The target is a type II toxin-antitoxin system RelE/ParE family toxin from Actinomadura, possibly a single domain of it.

Target sequence: MGGGGPTGGDVPRGGHALPARGNRVKIEWSPAAKRSAARFMRDQDGMCRLVAAIDRLADDPRPPDAFIRGEYHRLRIGPYRVMYLIQDQLITIDHVDRIADQGE

Starting nanobody, numbered sequentially along the chain: QVQLQESGGGLVQAGGSLRLSCAASGNTLREFAAGWYRQAPGKEREFVAGIIFLDSTAYADSVKGRFTISRDNAKNTVYLQMNSLKPEDTAVYYCAVILRRDGNPSDVGAYWGQGTQVTVSS

Predicted complex (target, then binder):
Amino acid sequence: MGGGGPTGGDVPRGGHALPARGNRVKIEWSPAAKRSAARFMRDQDGMCRLVAAIDRLADDPRPPDAFIRGEYHRLRIGPYRVMYLIQDQLITIDHVDRIADQGE
Amino acid sequence: QVQLQESGGGLVQAGGSLRLSCAASGNTLREFAAGWYRQAPGKEREFVAGIIFLDSTAYADSVKGRFTISRDNAKNTVYLQMNSLKPEDTAVYYCAVILRRDGNPSDVGAYWGQGTQVTVSS
């Protein structure tokens, strides 16, 4: 569909100019993702890296190291896997898993 | 940039109760995570309880059923209610938060309070 014009007004060329204030994609966490993050707070350093990587999605929703499967995007951050959806200007963090080491 | 002020520690008899408070400047606690950690002499710092946003909590096995973490968003304060205290709960208790550094959304770090001593006598 090329006839709808650019969403967000008159910037048809990909918006390589400075993003307007408030142009970052919004991030919301599902209840399941919040519960998982609470359980993972034992790993404070890992949680900091996880949250930072998720926050960076607001500026770069499709980083090259994200895997795409169907509608889902998946990031790996150390032992964590973040599954998220992109819908217009909203990223939903659907769930966060931790891949256990041997015996975990 | 972030200042955390712990209070509520002290000396208490076994079986007693204490309520720790951690007040943050700059309205930081509502965005990410806050938690309590403790360190006894000669031991490594260990996780006690954590809360993400206002509604998701986790506890160390050793304190489940006895400790309750909560957050008062209006006061920008997180609490740890400690009941049925035991001598092995004796430690310095630290408040920590996970939040954006200098308002930078892609740079997240942990910030720590100075600690408050809890001593449980038998």

All structures and outcomes here are computed rather than measured, with each effect inferred by comparing predicted interfaces.

The first variant carries F32H in CDR1, and its predicted interaction with the target suffers. In the starting design, F32 rests against V51 on a target helix. With histidine there, the model cannot place the nanobody reliably. Histidine keeps a flat ring but is smaller and more polar, so it probably makes a poorer partner for valine. The starting design remains the current lead.

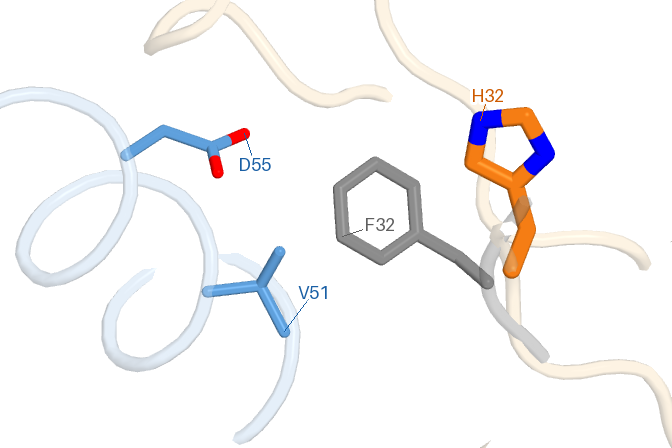
F32H is overlaid on the earlier pose near target V51 and D55, with the old side chain in gray, the new one in orange and target residues in blue. Only one of the repeated predictions is pictured each time, with dashes for its possible hydrogen bonds; some don't hold up in repeat predictions, and the text doesn't count them.

Given I98Q in CDR3, the model expects greatly diminished binding. I98 lies against target C48, on the same helix as V51, and the glutamine variant has no dependable docking geometry. The likely problem is that an amide needs hydrogen-bond partners, which this mostly nonpolar patch is ill equipped to supply. I98 stays.

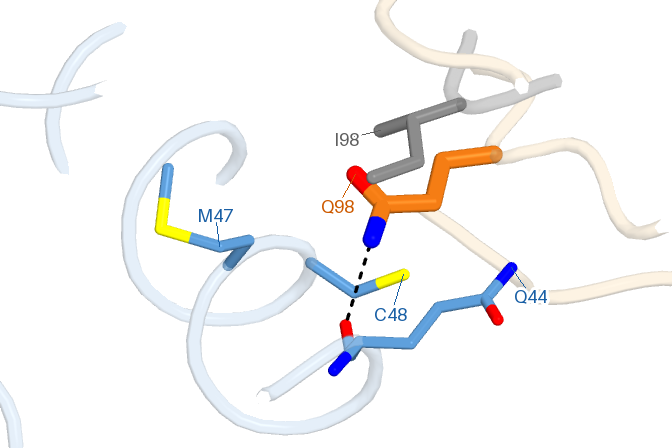
I98Q is shown with target Q44, M47 and C48.

Against the current lead, A58N in CDR2 likely wins on binding. The alanine makes only nonpolar contact with target A38 and R39. Asparagine stays against A38 and adds a hydrogen bond to its backbone, while binder I98 picks up target M47. Here an amide does find a partner, which plausibly explains the gain. A58N is carried forward.

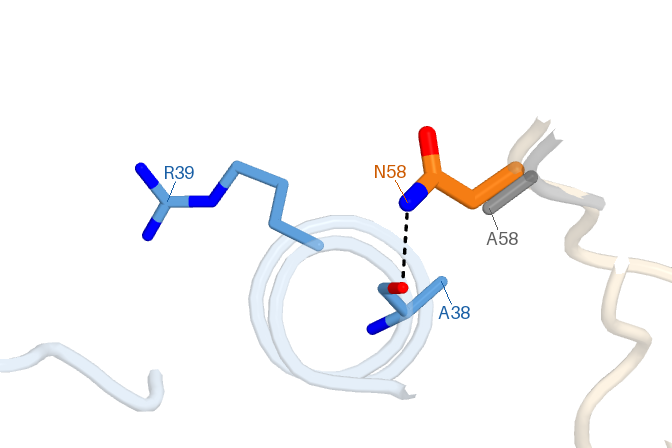
A58N is shown beside target A38 and R39.

The next variant combines F32Y, S56E, N58D and S106Y, and its modelled interaction with the target weakens. In the current lead, F32 touches target W29, M47 and V51; tyrosine keeps only V51 and hydrogen-bonds to D55. E56 lies against target K34 as the serine did. D58 loses the backbone hydrogen bond and merely grazes R35, A38 and R39, while Y106 settles against target R56, which the serine only brushed.

The pose also shifts, separating binder I52 from target M41 and binder P105 from target D55. The new contacts apparently fail to make up for the lost ones, but no single substitution can be blamed, and none is kept.

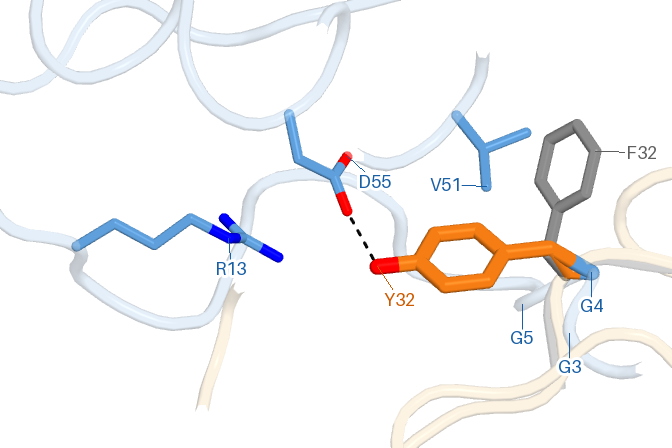
F32Y is shown with the old binder overlaid on the new pose, near target V51, D55, R13 and G3 to G5.

With S106P alone, the model expects improved binding. This CDR3 serine only skims target R56, and the proline makes no consistent contact with the target. Elsewhere, binder I52 gains target K34 and binder P105 leaves target D55. These contacts do not readily explain the gain, although proline restricts the backbone and might favor a useful loop shape. S106P joins the current lead.

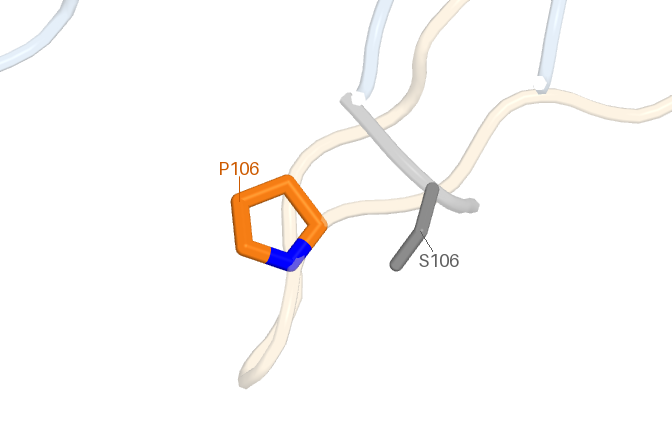
S106P is shown with the old binder overlaid on the new pose, with no target residue close enough to draw.

Set against that lead, S56K in CDR2 likely loses on binding by a wide margin. Both serine and lysine sit against target K34, and the variant drops the contact between binder I52 and K34. I suspect electrostatics, since the substitution brings a long, positive side chain up to a helix already bearing K34 and R35. The serine is retained.

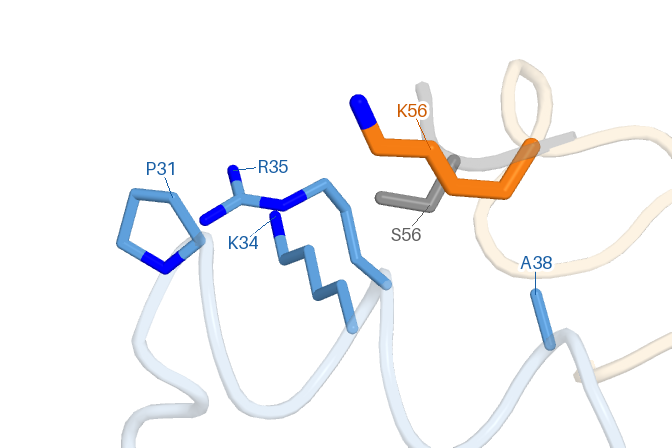
S56K is shown with target P31, K34, R35 and A38.

The predicted interaction between the target and the R100K variant suffers. In CDR3, R100 forms a salt bridge with target D55 while sitting near the like-charged target R24. Lysine keeps both relationships and also leans against D55, though binder I52 again loses K34. Since the salt bridge survives, the contacts give no clear reason for the decline. Arginine's broad guanidinium group may engage the carboxylate better than a single amine does. R100 stays.

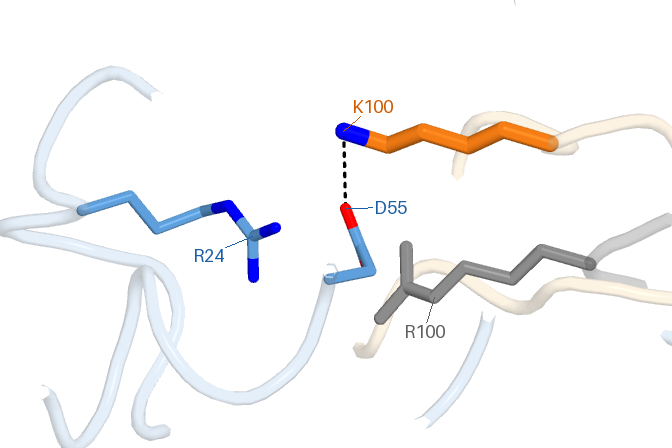
R100K is shown with target R24 and D55.

Given S56T, the model expects essentially unaltered binding. Threonine keeps the contact with target K34 and extends it to R35, so a small, neutral side chain seems to be accommodated. Binder I52 loses K34 here too, which suggests that this loss alone does not explain the two lysine results. The current lead is unchanged.

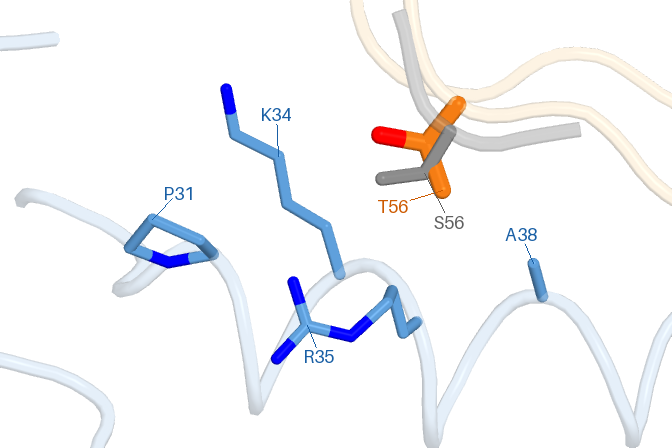
S56T is shown with target P31, K34, R35 and A38.

Against the current lead, the combination of I51L, I52Y, F53L and V108W likely loses heavily on binding. In the lead's CDR2, I51 only brushes target M41, I52 contacts K34, A38 and M41, and F53 lies against W29 and K34. In CDR3, V108 covers target V51, A52 and D55. The variant yields no trustworthy complex. Larger side chains at two close-fitting positions could be disruptive, but their effects cannot be separated here, and the set is dropped.

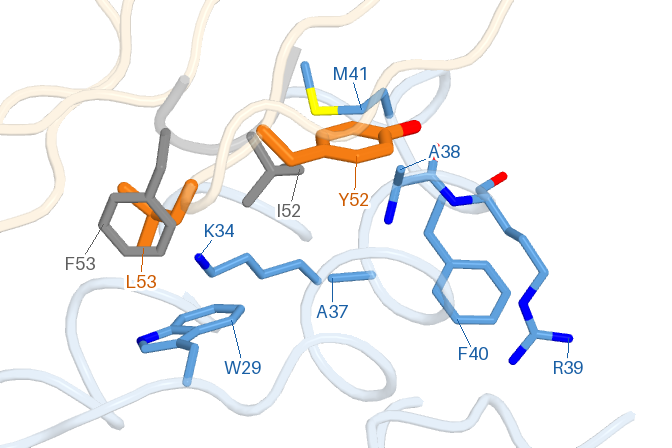
I52Y and F53L are overlaid on the earlier pose, near target W29, K34 and the stretch from A37 to M41.

When I52Y is made by itself, the modelled interaction again suffers severely. The isoleucine's contacts with target K34, A38 and M41 give way to a complex the model cannot settle on. This substitution is therefore enough to produce a loss like the previous one, though that does not clear its companions. Either the ring's bulk or its hydroxyl could be responsible. I52 is retained.

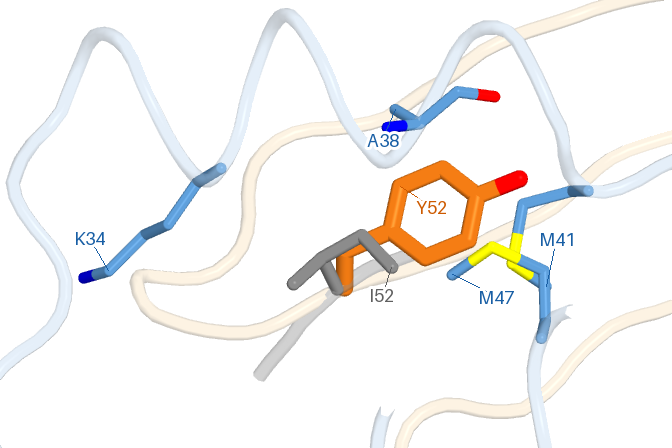
I52Y is overlaid on the earlier pose, near target K34, A38, M41 and M47.

Given T28G, I52F, S56A and A110S together, the model expects improved binding. Position 28 in CDR1 has no stable contact before or after. F52 keeps target K34 and trades A38 and M41 for W29, A37, M47 and V51, spanning a largely hydrophobic patch formed by a strand and two helices. Binder A56 touches both K34 and R35, where serine touched only K34. In CDR3, S110 keeps the alanine's contact with target C48 and adds a hydrogen bond to Q44, which binder A96 now also touches.

The broader nonpolar contact and the new hydrogen bond are both plausible contributors, but neither is isolated. Since phenylalanine fits at 52 in this background, tyrosine's hydroxyl looks more suspect than its ring. All four substitutions enter the current lead.

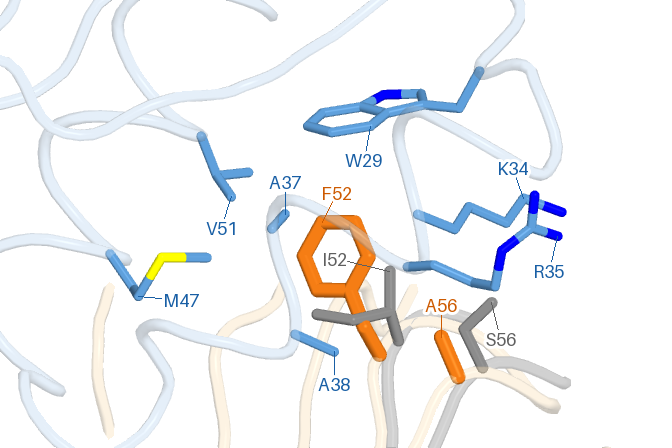
I52F and S56A are shown with target W29, K34, R35, A37, A38, M47 and V51.

Compared with this new lead, a variant with I51Y, F52Y, T57S and R100Q likely binds far worse. Binder I51 and T57 make only glancing contact, with target M41 and A38 respectively, whereas F52 fills the hydrophobic patch and R100 pairs with D55. No reliable pose emerges after the changes. Putting a hydroxyl back at 52 and removing the charge at 100 are both reasonable suspects, though neither is tested separately here. The set is discarded.

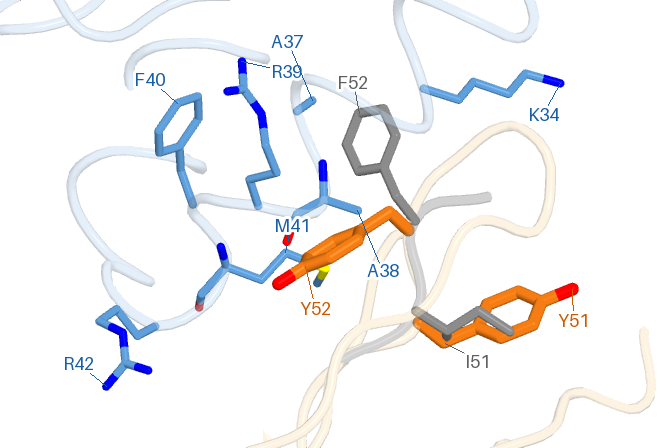
F52Y and I51Y are overlaid on the earlier pose, near target K34 and the stretch from A37 to R42.

The predicted interaction with the variant carrying G50F, N58Y, R100N and G109D deteriorates sharply. In the current lead, binder G50 and G109 lie just within reach of target M41 and C48, respectively. N58 hydrogen-bonds to the backbone of A38 and R39, and R100 supplies the salt bridge. The model finds no convincing arrangement for the variant. Replacing the glycines may crowd the interface just as those polar anchors are removed, but the causes cannot be untangled. None is kept.

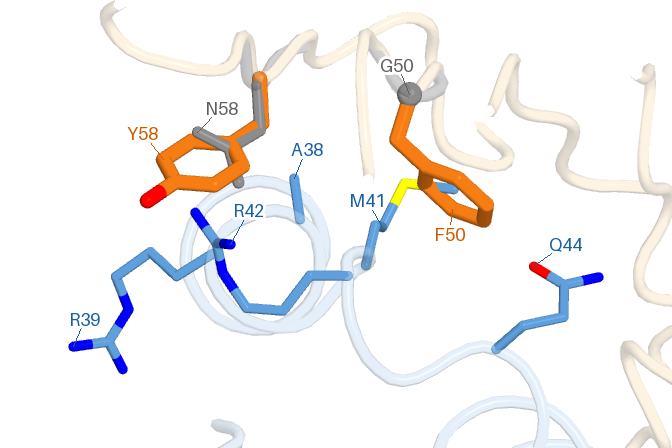
N58Y and G50F are overlaid on the earlier pose, near target A38, R39, M41, R42 and Q44.

With V108I, the model expects binding to stay about the same. Isoleucine covers the same target residues as valine: V51, A52 and D55. This helical surface seems to accept the extra carbon without rewarding it, and V108 remains.

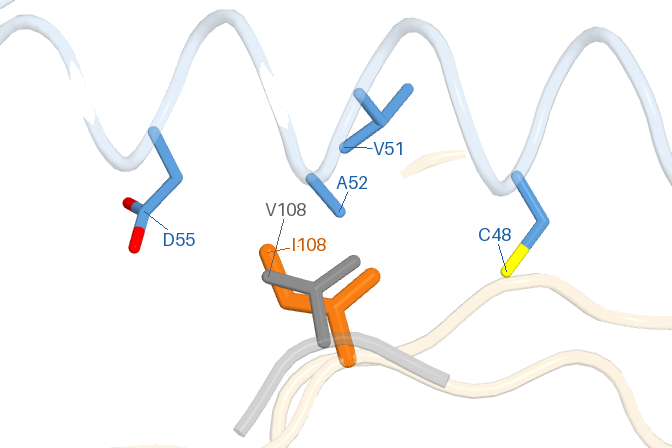
V108I is shown with target C48, V51, A52 and D55.

Against the current lead, N58D likely ties on binding. Aspartate gives up the hydrogen bonds to the backbone of target A38 and R39, but rests against both residues and forms a salt bridge with R42. Binder A33 also gains target M41. One polar interaction appears to compensate for another, which suggests that N58D need not have caused the loss in the earlier combination, although the background differs. N58 is retained.

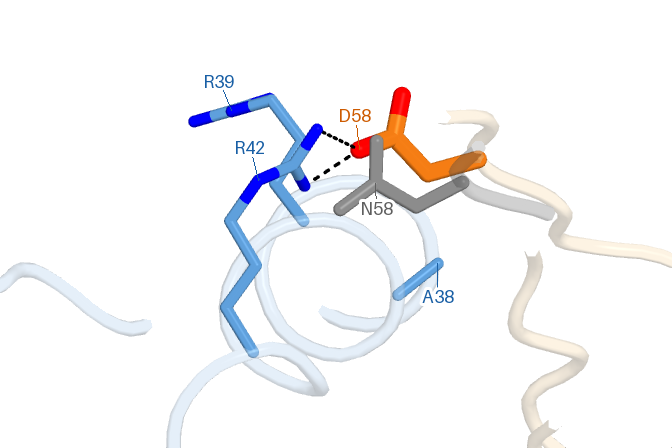
N58D is shown with target A38, R39 and R42.

The modelled interaction between the target and the F53N variant is largely unaffected. Asparagine lies against target W29 and K34 just as phenylalanine does. An aromatic ring thus seems dispensable at 53, perhaps because neighboring F52 already covers both residues. The current lead keeps F53.

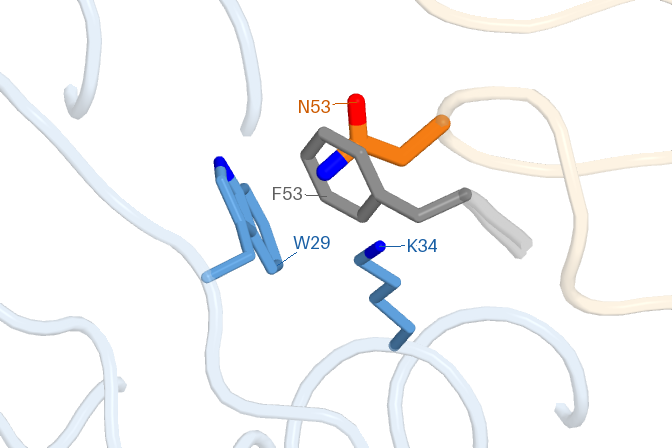
F53N is shown with target W29 and K34.

Given A96L, the model expects diminished binding. Both side chains touch target Q44 from the base of CDR3, but with leucine, Q44 loses its hydrogen bond to framework Y37 and its contact with binder I98. Binder A33 gains target M41, apparently without making up the difference. The larger side chain probably crowds Q44 away from its partners, so A96 stays.

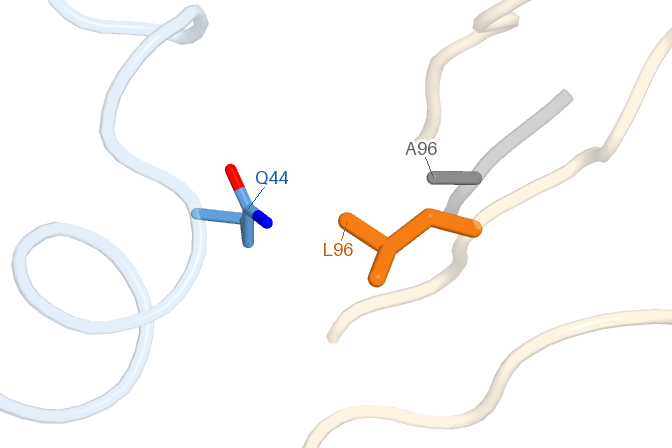
A96L is shown beside target Q44.

The best design overall carries T28G, I52F, S56A, A58N, S106P and A110S. Its interface is confidently modelled, and it is predicted to bind far better than the starting nanobody.

Final sequence: QVQLQESGGGLVQAGGSLRLSCAASGNGLREFAAGWYRQAPGKEREFVAGIFFLDATNYADSVKGRFTISRDNAKNTVYLQMNSLKPEDTAVYYCAVILRRDGNPPDVGSYWGQGTQVTVSS

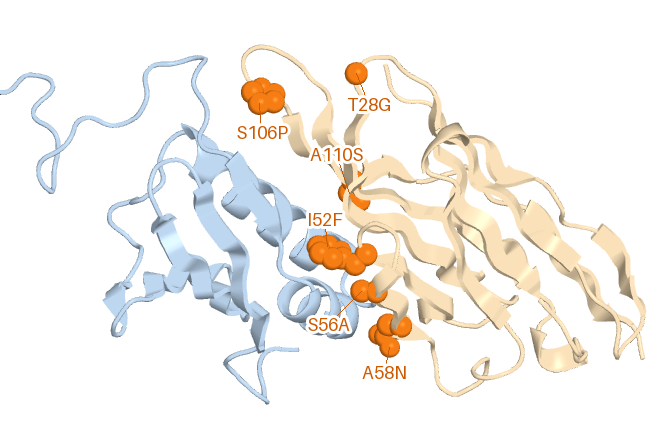
The whole final complex is shown with the target in pale blue, the binder in pale orange and the side chains that differ from the start as orange spheres.

For this target, the predictions favor a hydrophobic center with well-matched polar groups around it. Binder F32, F52, I98 and valine or isoleucine at 108 cover the surface formed by target W29, A37, M47, C48, V51 and A52, while framework F47 lies against M41 and R42. Target Q44 takes hydrogen bonds from Y37 and S110 and rests against W112, with a small residue at 96 leaving it room. Arginine is preferred at 100, opposite D55. Asparagine or aspartate serves at 58, and a small, neutral residue suits 56. Proline is favored at 106 despite making no steady contact, and 53 tolerates either phenylalanine or asparagine.

The predictions argue against polar replacements at 32 and 98, tyrosine at 52, lysine at 100 and added bulk at 96. They also disfavor lysine at 56, where it faces the target's own K34 and R35.